User: The target is CS1 fimbrial subunit A from Escherichia coli.

Target sequence: MKLKKTIGAMALATLFATMGASAVEKTISVTASVDPTVDLLQSDGSALPNSVALTYSPAVNNFEAHTINTVVHTNDSDKGVVVKLSADPVLSNVLNPTLQIPVSVNFAGKPLSTTGITIDSNDLNFASSGVNKVSSTQKLSIHADATRVTGGALTAGQYQGLVSIILTKST

Starting nanobody sequence: EVQLVESGGGLVQPGGSLTLSCAASGFTSNIGIMAWYRQAPGKKRELVAFISLLGKATYMDSVKGRFTISRDNAKNSVYLQMNSLRAEDTAVYYCAALSDDGDGLSWGQGTLVTVSS

Backbone model:
Amino acid sequence: MKLKKTIGAMALATLFATMGASAVEKTISVTASVDPTVDLLQSDGSALPNSVALTYSPAVNNFEAHTINTVVHTNDSDKGVVVKLSADPVLSNVLNPTLQIPVSVNFAGKPLSTTGITIDSNDLNFASSGVNKVSSTQKLSIHADATRVTGGALTAGQYQGLVSIILTKST
Amino acid sequence: EVQLVESGGGLVQPGGSLTLSCAASGFTSNIGIMAWYRQAPGKKRELVAFISLLGKATYMDSVKGRFTISRDNAKNSVYLQMNSLRAEDTAVYYCAALSDDGDGLSWGQGTLVTVSS
Repeated sequence: MKLKKTIGAMALATLFATMGASAVEKTISVTASVDPTVDLLQSDGSALPNSVALTYSPAVNNFEAHTINTVVHTNDSDKGVVVKLSADPVLSNVLNPTLQIPVSVNFAGKPLSTTGITIDSNDLNFASSGVNKVSSTQKLSIHADATRVTGGALTAGQYQGLVSIILTKST
Repeated sequence: EVQLVESGGGLVQPGGSLTLSCAASGFTSNIGIMAWYRQAPGKKRELVAFISLLGKATYMDSVKGRFTISRDNAKNSVYLQMNSLRAEDTAVYYCAALSDDGDGLSWGQGTLVTVSS
């Protein structure tokens, strides 16, 4: 059994060498690939962030969901949108890619997958007429769910993942 | 078995150019996202750029305007054209891919780029 004081010096150096564990630095890069007739922006009109850092909450032994307030811009507010993922996202450990944390992505309260979902034009609540139509705020939520990790325990290290959202007009 | 093989790394002078290539094999479905990451000595591996199956490219601010990512879906290949190279671009560059096969983010073994006079 390691002594507390000796363990503290070597354990601090060891824990510091695995610094990703204490901060559990996990980032996910986000893009939306849309057809030219629609666009997905943050609700303030700015582009979606290129990268987000996911926050781990020790109190619940899980990540906090990361939420972005978005709007849909369209050239035809009478049509809804089809929303899907380019691939199902995970966070993968950079040094051991078999260590993965499943990621859930929800848009407008509905889960996304590579099988598209349709959001009806009435549910988008486009606010105005004119050249560009802008929806009401739609929440985009990204959640790395540590409870879905096989074997139950998160391994220390750097994790990275990619999210690509495809948004097209529905018919 | 999926594989990603990078090539094109080497020694280059500041202000020079270099093209990296990555060929993917063994995937059974379309590769939804292909990406370039880099890792300098003593630093974390960081995203450089990624490109969707539909050709939408995203760049980190440090390389925007100097680097161009492209892909050839028929060859399952991704490329990184690096122009106006700087000493801080010195790193091992890794190709990465994400597909519907459910295997998560796949990595190549890396190719070294050294920018030095």

Advisor: All structures and binding outcomes here are computed predictions, with nothing measured in an assay.

User: With the starting nanobody as the template and each chain numbered sequentially, what does L to Q at position 54 do?

Advisor: It is predicted to be strongly deleterious. L54, in the binder's CDR2, rests against the target's I166, while the glutamine variant cannot be placed reliably on the target. A polar amide is probably a poor substitute for leucine beside that hydrophobic side chain.

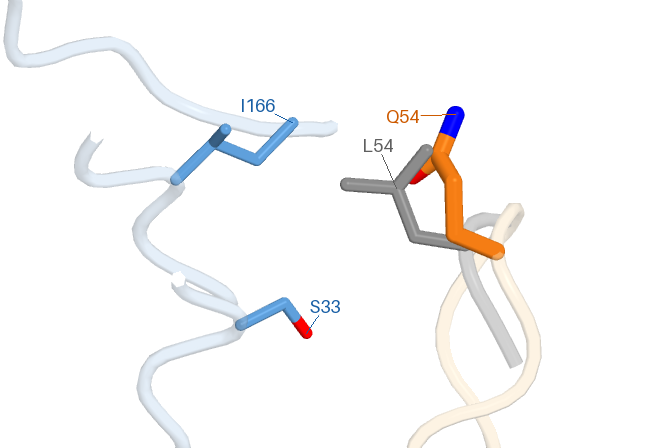
L to Q at position 54 is overlaid on the template's pose, with the old side chain gray, the new one orange and target residues S33 and I166 blue. These views use one predicted model apiece and draw its polar contacts as dashes; some don't hold up in repeat predictions, and the text doesn't count them.

User: What about G to V at position 104?

Advisor: The predicted effect is very negative. G104 in CDR3 only grazes the target's V90, S92 and Q100, and with valine the binding arrangement becomes uncertain. There may be no room for a branched side chain, or the loop may need a backbone shape that glycine adopts more easily.

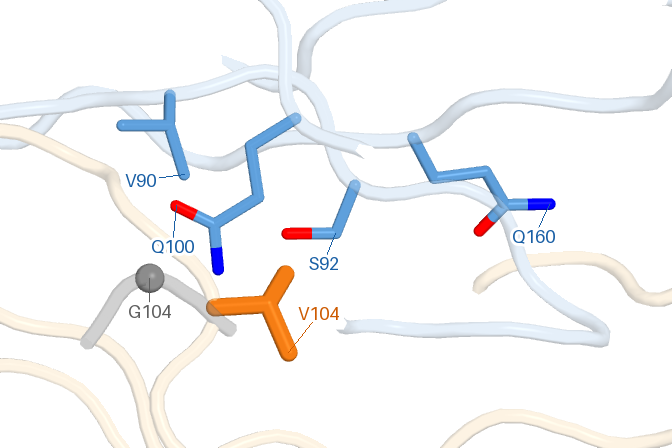
G to V at position 104 is superimposed on the template's pose beside target residues V90, S92, Q100 and Q160.

User: How does S to Y at position 99 fare?

Advisor: This change is predicted to diminish binding. S99 in CDR3 makes only glancing contact with the target's A87, and the tyrosine variant has no dependable placement. The ring may crowd the loop, though the contacts do not establish a cause.

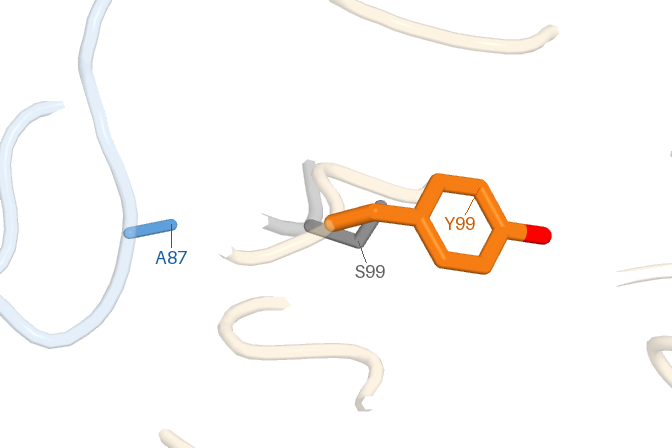
S to Y at position 99 is shown with the target's A87.

User: And L to Y at position 105?

Advisor: It is predicted to be highly damaging. L105 in CDR3 forms a backbone hydrogen bond to the target's S92, whereas the variant yields no trustworthy complex. Tyrosine could make the same backbone bond, so the difficulty presumably lies in its ring or its hydroxyl.

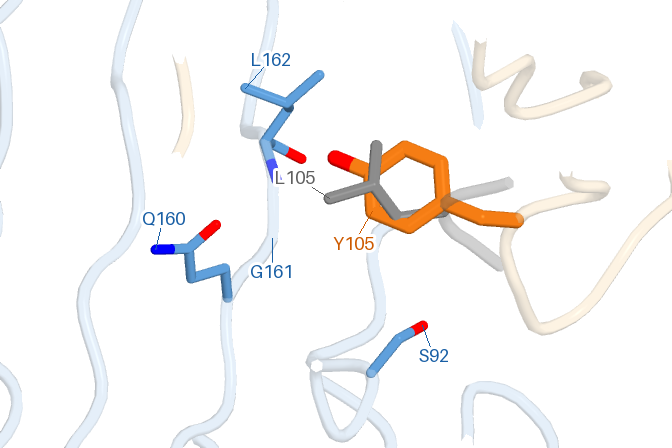
L to Y at position 105 appears with target residues S92, Q160, G161 and L162.

User: What happens with F to T at position 50?

Advisor: Predicted binding falls sharply. The ring of F50 in CDR2 lies across the target's strand residues S29, T31 and L162, and with threonine it is unclear where the binder sits. A small, partly polar side chain probably cannot cover that surface.

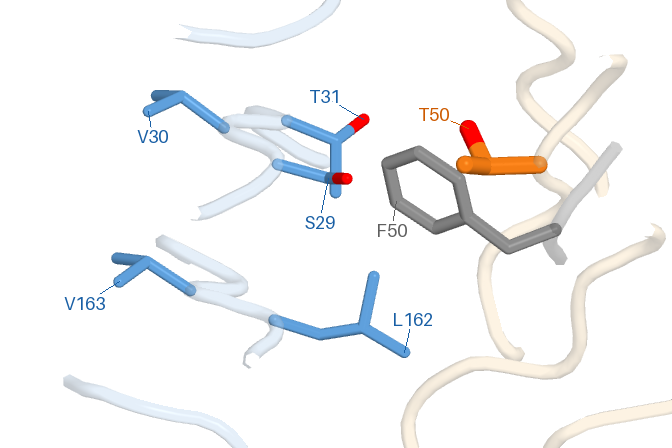
F to T at position 50 is shown against target residues including S29, T31 and L162.

User: What is the effect of I to N at position 33?

Advisor: The predicted effect is strongly negative. I33 in CDR1 nestles against the target's L162 and S164, but the asparagine variant finds no convincing fit. The side chains are similar in size, which suggests that the loss of hydrophobic character is what matters.

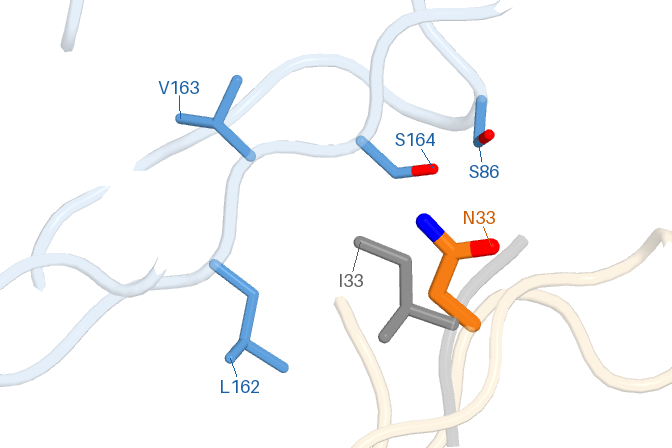
I to N at position 33 is laid onto the template's pose near target residues S86, L162, V163 and S164.

User: How about T to L at position 58?

Advisor: That is predicted to be severely deleterious. T58 in CDR2 hydrogen bonds to the target's T31 and touches its N50. The variant's placement is unreliable, but leucine has no hydroxyl to make that bond, and its extra bulk may also interfere.

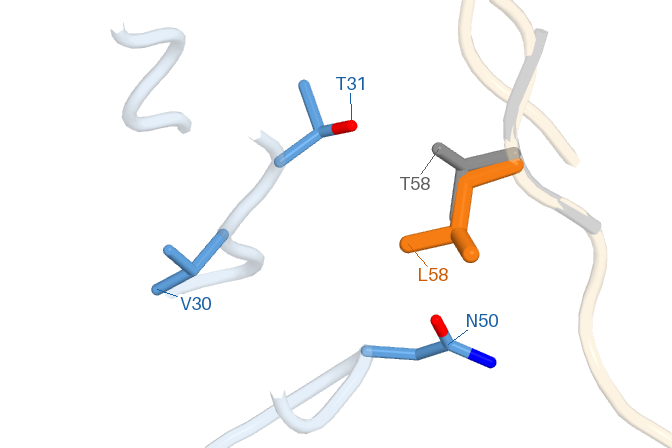
T to L at position 58 is overlaid on the template's pose with target residues V30, T31 and N50.

User: What does the trial of K to F at position 56 show?

Advisor: The change is predicted to be damaging. K56 in CDR2 donates a hydrogen bond to the backbone of the target's A32 and lies against its S33. No clear binding mode emerges with phenylalanine, perhaps because a rigid ring offers neither lysine's flexibility nor its polar tip.

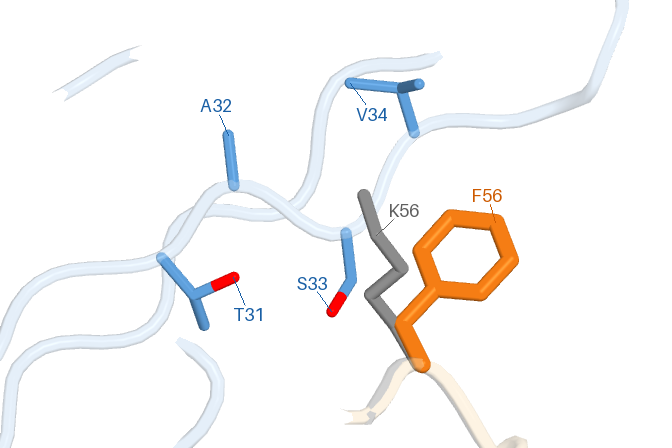
K to F at position 56 is superimposed on the template's pose beside target residues T31, A32, S33 and V34.

User: And S to W at position 99?

Advisor: The predicted effect is negative. Serine brushes the target's A87, and the much larger tryptophan still only skims A87 and D88. Meanwhile, the backbone hydrogen bonds from binder D103 to target Q100 and from binder L105 to target S92 disappear. Together with the tyrosine trial, this suggests that a bulky ring here disturbs CDR3 while adding little contact.

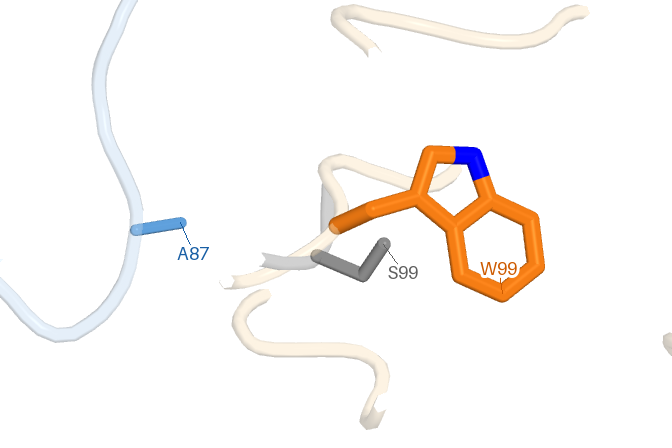
S to W at position 99 is drawn beside the target's A87.

User: What comes of L to R at position 54?

Advisor: It is predicted to diminish binding greatly. Leucine's contact with the target's I166 gives way to a complex too uncertain to interpret. Since arginine and glutamine both fare badly, this spot appears to need a nonpolar side chain.

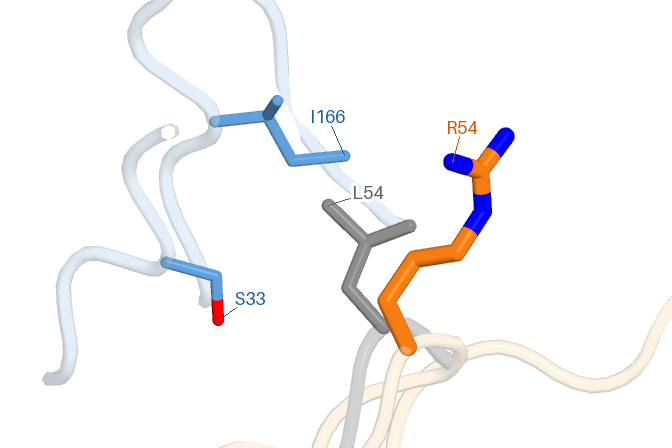
L to R at position 54 is laid onto the template's pose with target residues S33 and I166.

User: How does S to T at position 52 compare?

Advisor: It is predicted to be neutral, and the template keeps serine. S52 in CDR2 hydrogen bonds to the target's S33, whereas threonine only grazes the target's S164, and the binder shifts. Binder K44 gains contact with target V94, and binder L98 with target D88. The backbone bond to target Q100 passes from binder D103 to L105, while those from binder R45 to target Q158 and binder Y59 to target N50 are lost. These gains and losses plausibly cancel.

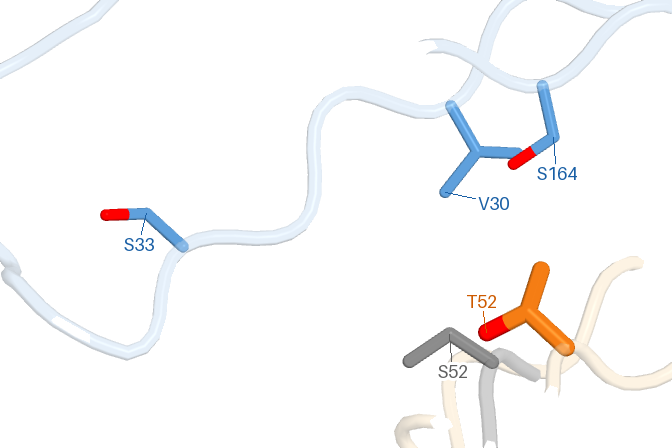
S to T at position 52 is shown with target residues V30, S33 and S164.

User: What about F to H at position 50?

Advisor: This is predicted to be very damaging. Phenylalanine covers the target's S29, T31 and L162, while the histidine variant lacks a credible placement. Histidine keeps a ring but, like threonine, is smaller and more polar, so a broad hydrophobic face seems to be the requirement.

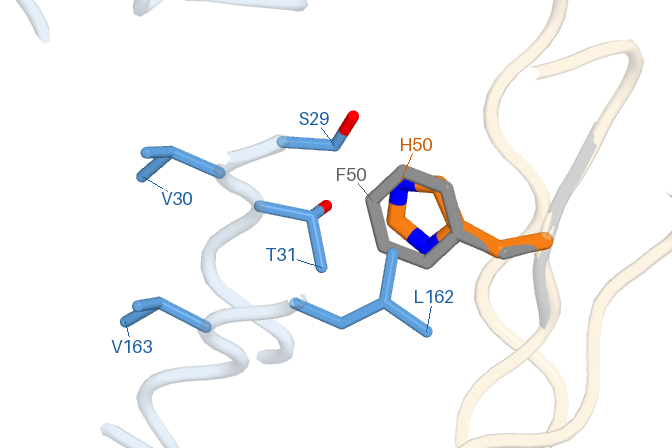
F to H at position 50 is overlaid on the template's pose near target residues including S29, T31 and L162.

User: What happens with L to F at position 105?

Advisor: It is predicted to be beneficial, and this variant becomes the template. Where leucine makes a backbone hydrogen bond to the target's S92, F105 settles against the target's V90, S92, G161 and L162 and bonds through its backbone to target Q100. The binder's W107 also gains contact with target Q160. The ring appears to fill a largely nonpolar patch better than leucine does. Tyrosine differs only by its hydroxyl, so its poor result likely reflects a lack of room or of a bonding partner for that group.

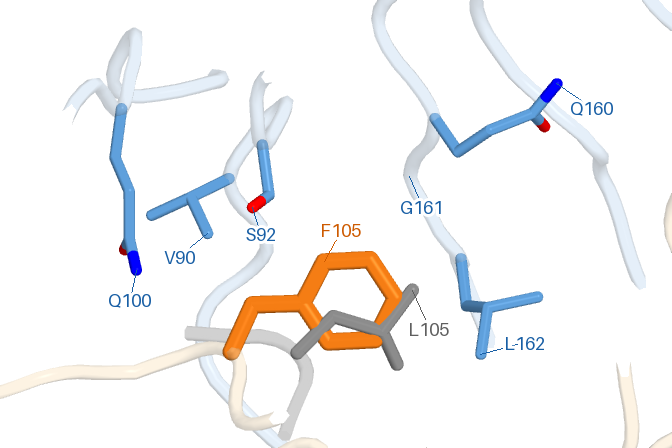
L to F at position 105 appears among target residues V90, S92, Q100, Q160, G161 and L162.

User: What does K to M at position 56 do?

Advisor: The predicted effect is strongly negative. In this template K56 lies against the target's A32, and with methionine the complex is poorly defined. Methionine and phenylalanine both remove the charged amine, which points to a role for it. However, lysine's hydrogen bond is absent from this template, so the contacts do not fully explain the drop.

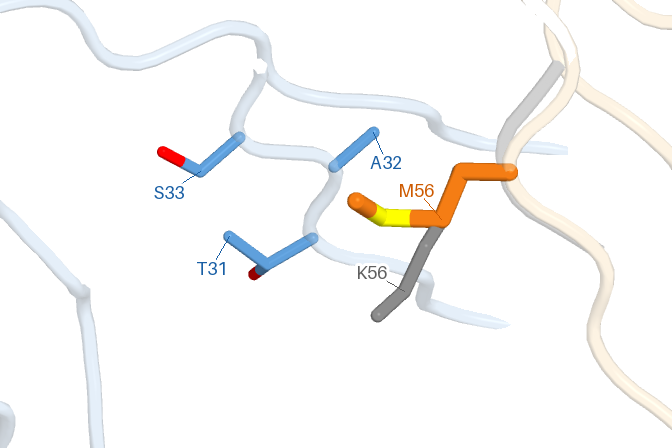
K to M at position 56 is superimposed on the template's pose with target residues T31, A32 and S33.

User: And D to H at position 100?

Advisor: This change is predicted to boost binding, and it joins F105 in the template. D100 in CDR3 hydrogen bonds to the backbone of the target's D88, but also brings its negative charge close to that acidic side chain. H100 makes a backbone-to-backbone bond with D88 and leans on the target's T114.

Elsewhere, binder I33 gains contact with target A87, binder L98 meets target D88, and binder K56 regains its bond to the backbone of target A32, although binder D103 loses its backbone bond to target Q100. Relief of charge repulsion is a likely reason for the improvement.

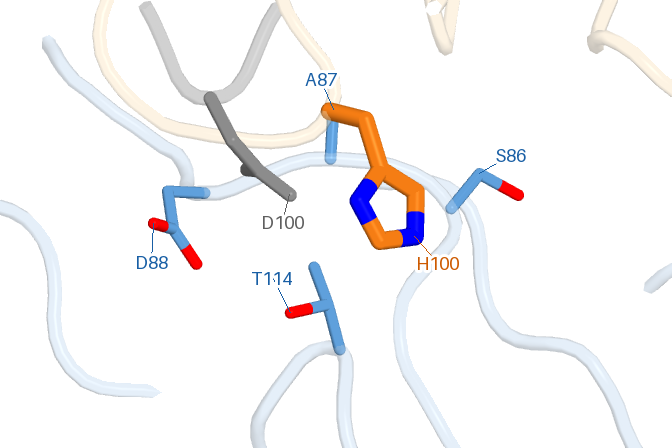
D to H at position 100 is shown with target residues S86, A87, D88 and T114.

User: How does I to L at position 33 fare?

Advisor: It is predicted to be tolerated, with no clear gain, so the template keeps isoleucine. Both side chains touch the target's A87, L162 and S164, but leucine trades target V163 for S86, and the backbone bond from binder Y59 to target N50 is lost. Set beside the asparagine trial, this suggests that hydrophobicity matters more here than exact branching.

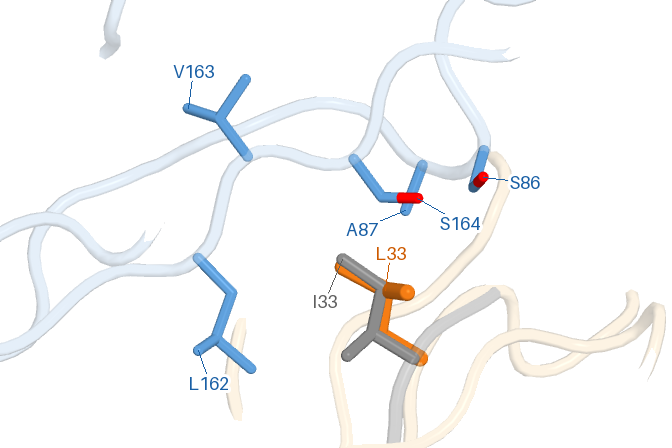
I to L at position 33 is drawn with target residues S86, A87, L162, V163 and S164.

User: Which design is best overall?

Advisor: The best combines L to F at position 105 with D to H at position 100. It is predicted to bind far better than the starting nanobody, and its interface is modelled with confidence.

Final sequence: EVQLVESGGGLVQPGGSLTLSCAASGFTSNIGIMAWYRQAPGKKRELVAFISLLGKATYMDSVKGRFTISRDNAKNSVYLQMNSLRAEDTAVYYCAALSHDGDGFSWGQGTLVTVSS

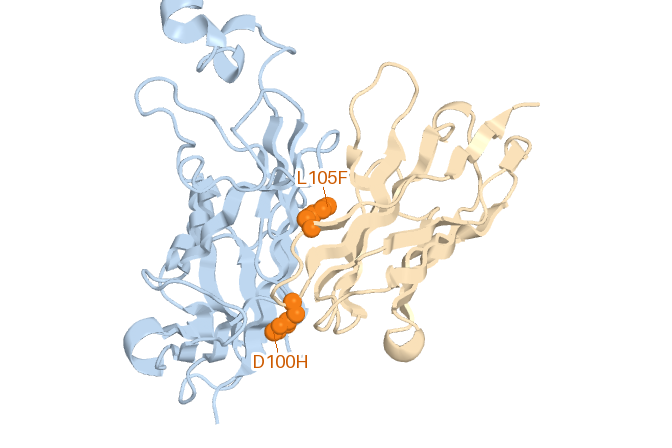
The whole final complex is shown with the target pale blue, the binder pale orange and the side chains that differ from the start as orange spheres.

User: What does this target want from a binder?

Advisor: The predictions favor hydrophobic cover over the strands around the target's L162 and I166. On the binder, that means phenylalanine at positions 50 and 105, isoleucine or leucine at 33, and leucine at 54. Along the target's T31 to S33 they favor polar partners: threonine at binder position 58, lysine at 56 and serine at 52, where threonine is tolerated. Near the target's acidic D88, histidine is preferred to aspartate at binder position 100.

The framework also contributes in the modelled complex, though no trial changes it. Binder K44 forms a salt bridge with target E25, binder R45 makes backbone bonds to target Q158 and Q160, and binder W107 lies against target V94, P97 and Q160.

The predictions argue against polar replacements at the binder's hydrophobic positions, even tyrosine at 105, and against nonpolar replacements at 56 and 58. They also favor keeping the binder's S99 and G104 small, avoiding large rings at the former and valine at the latter.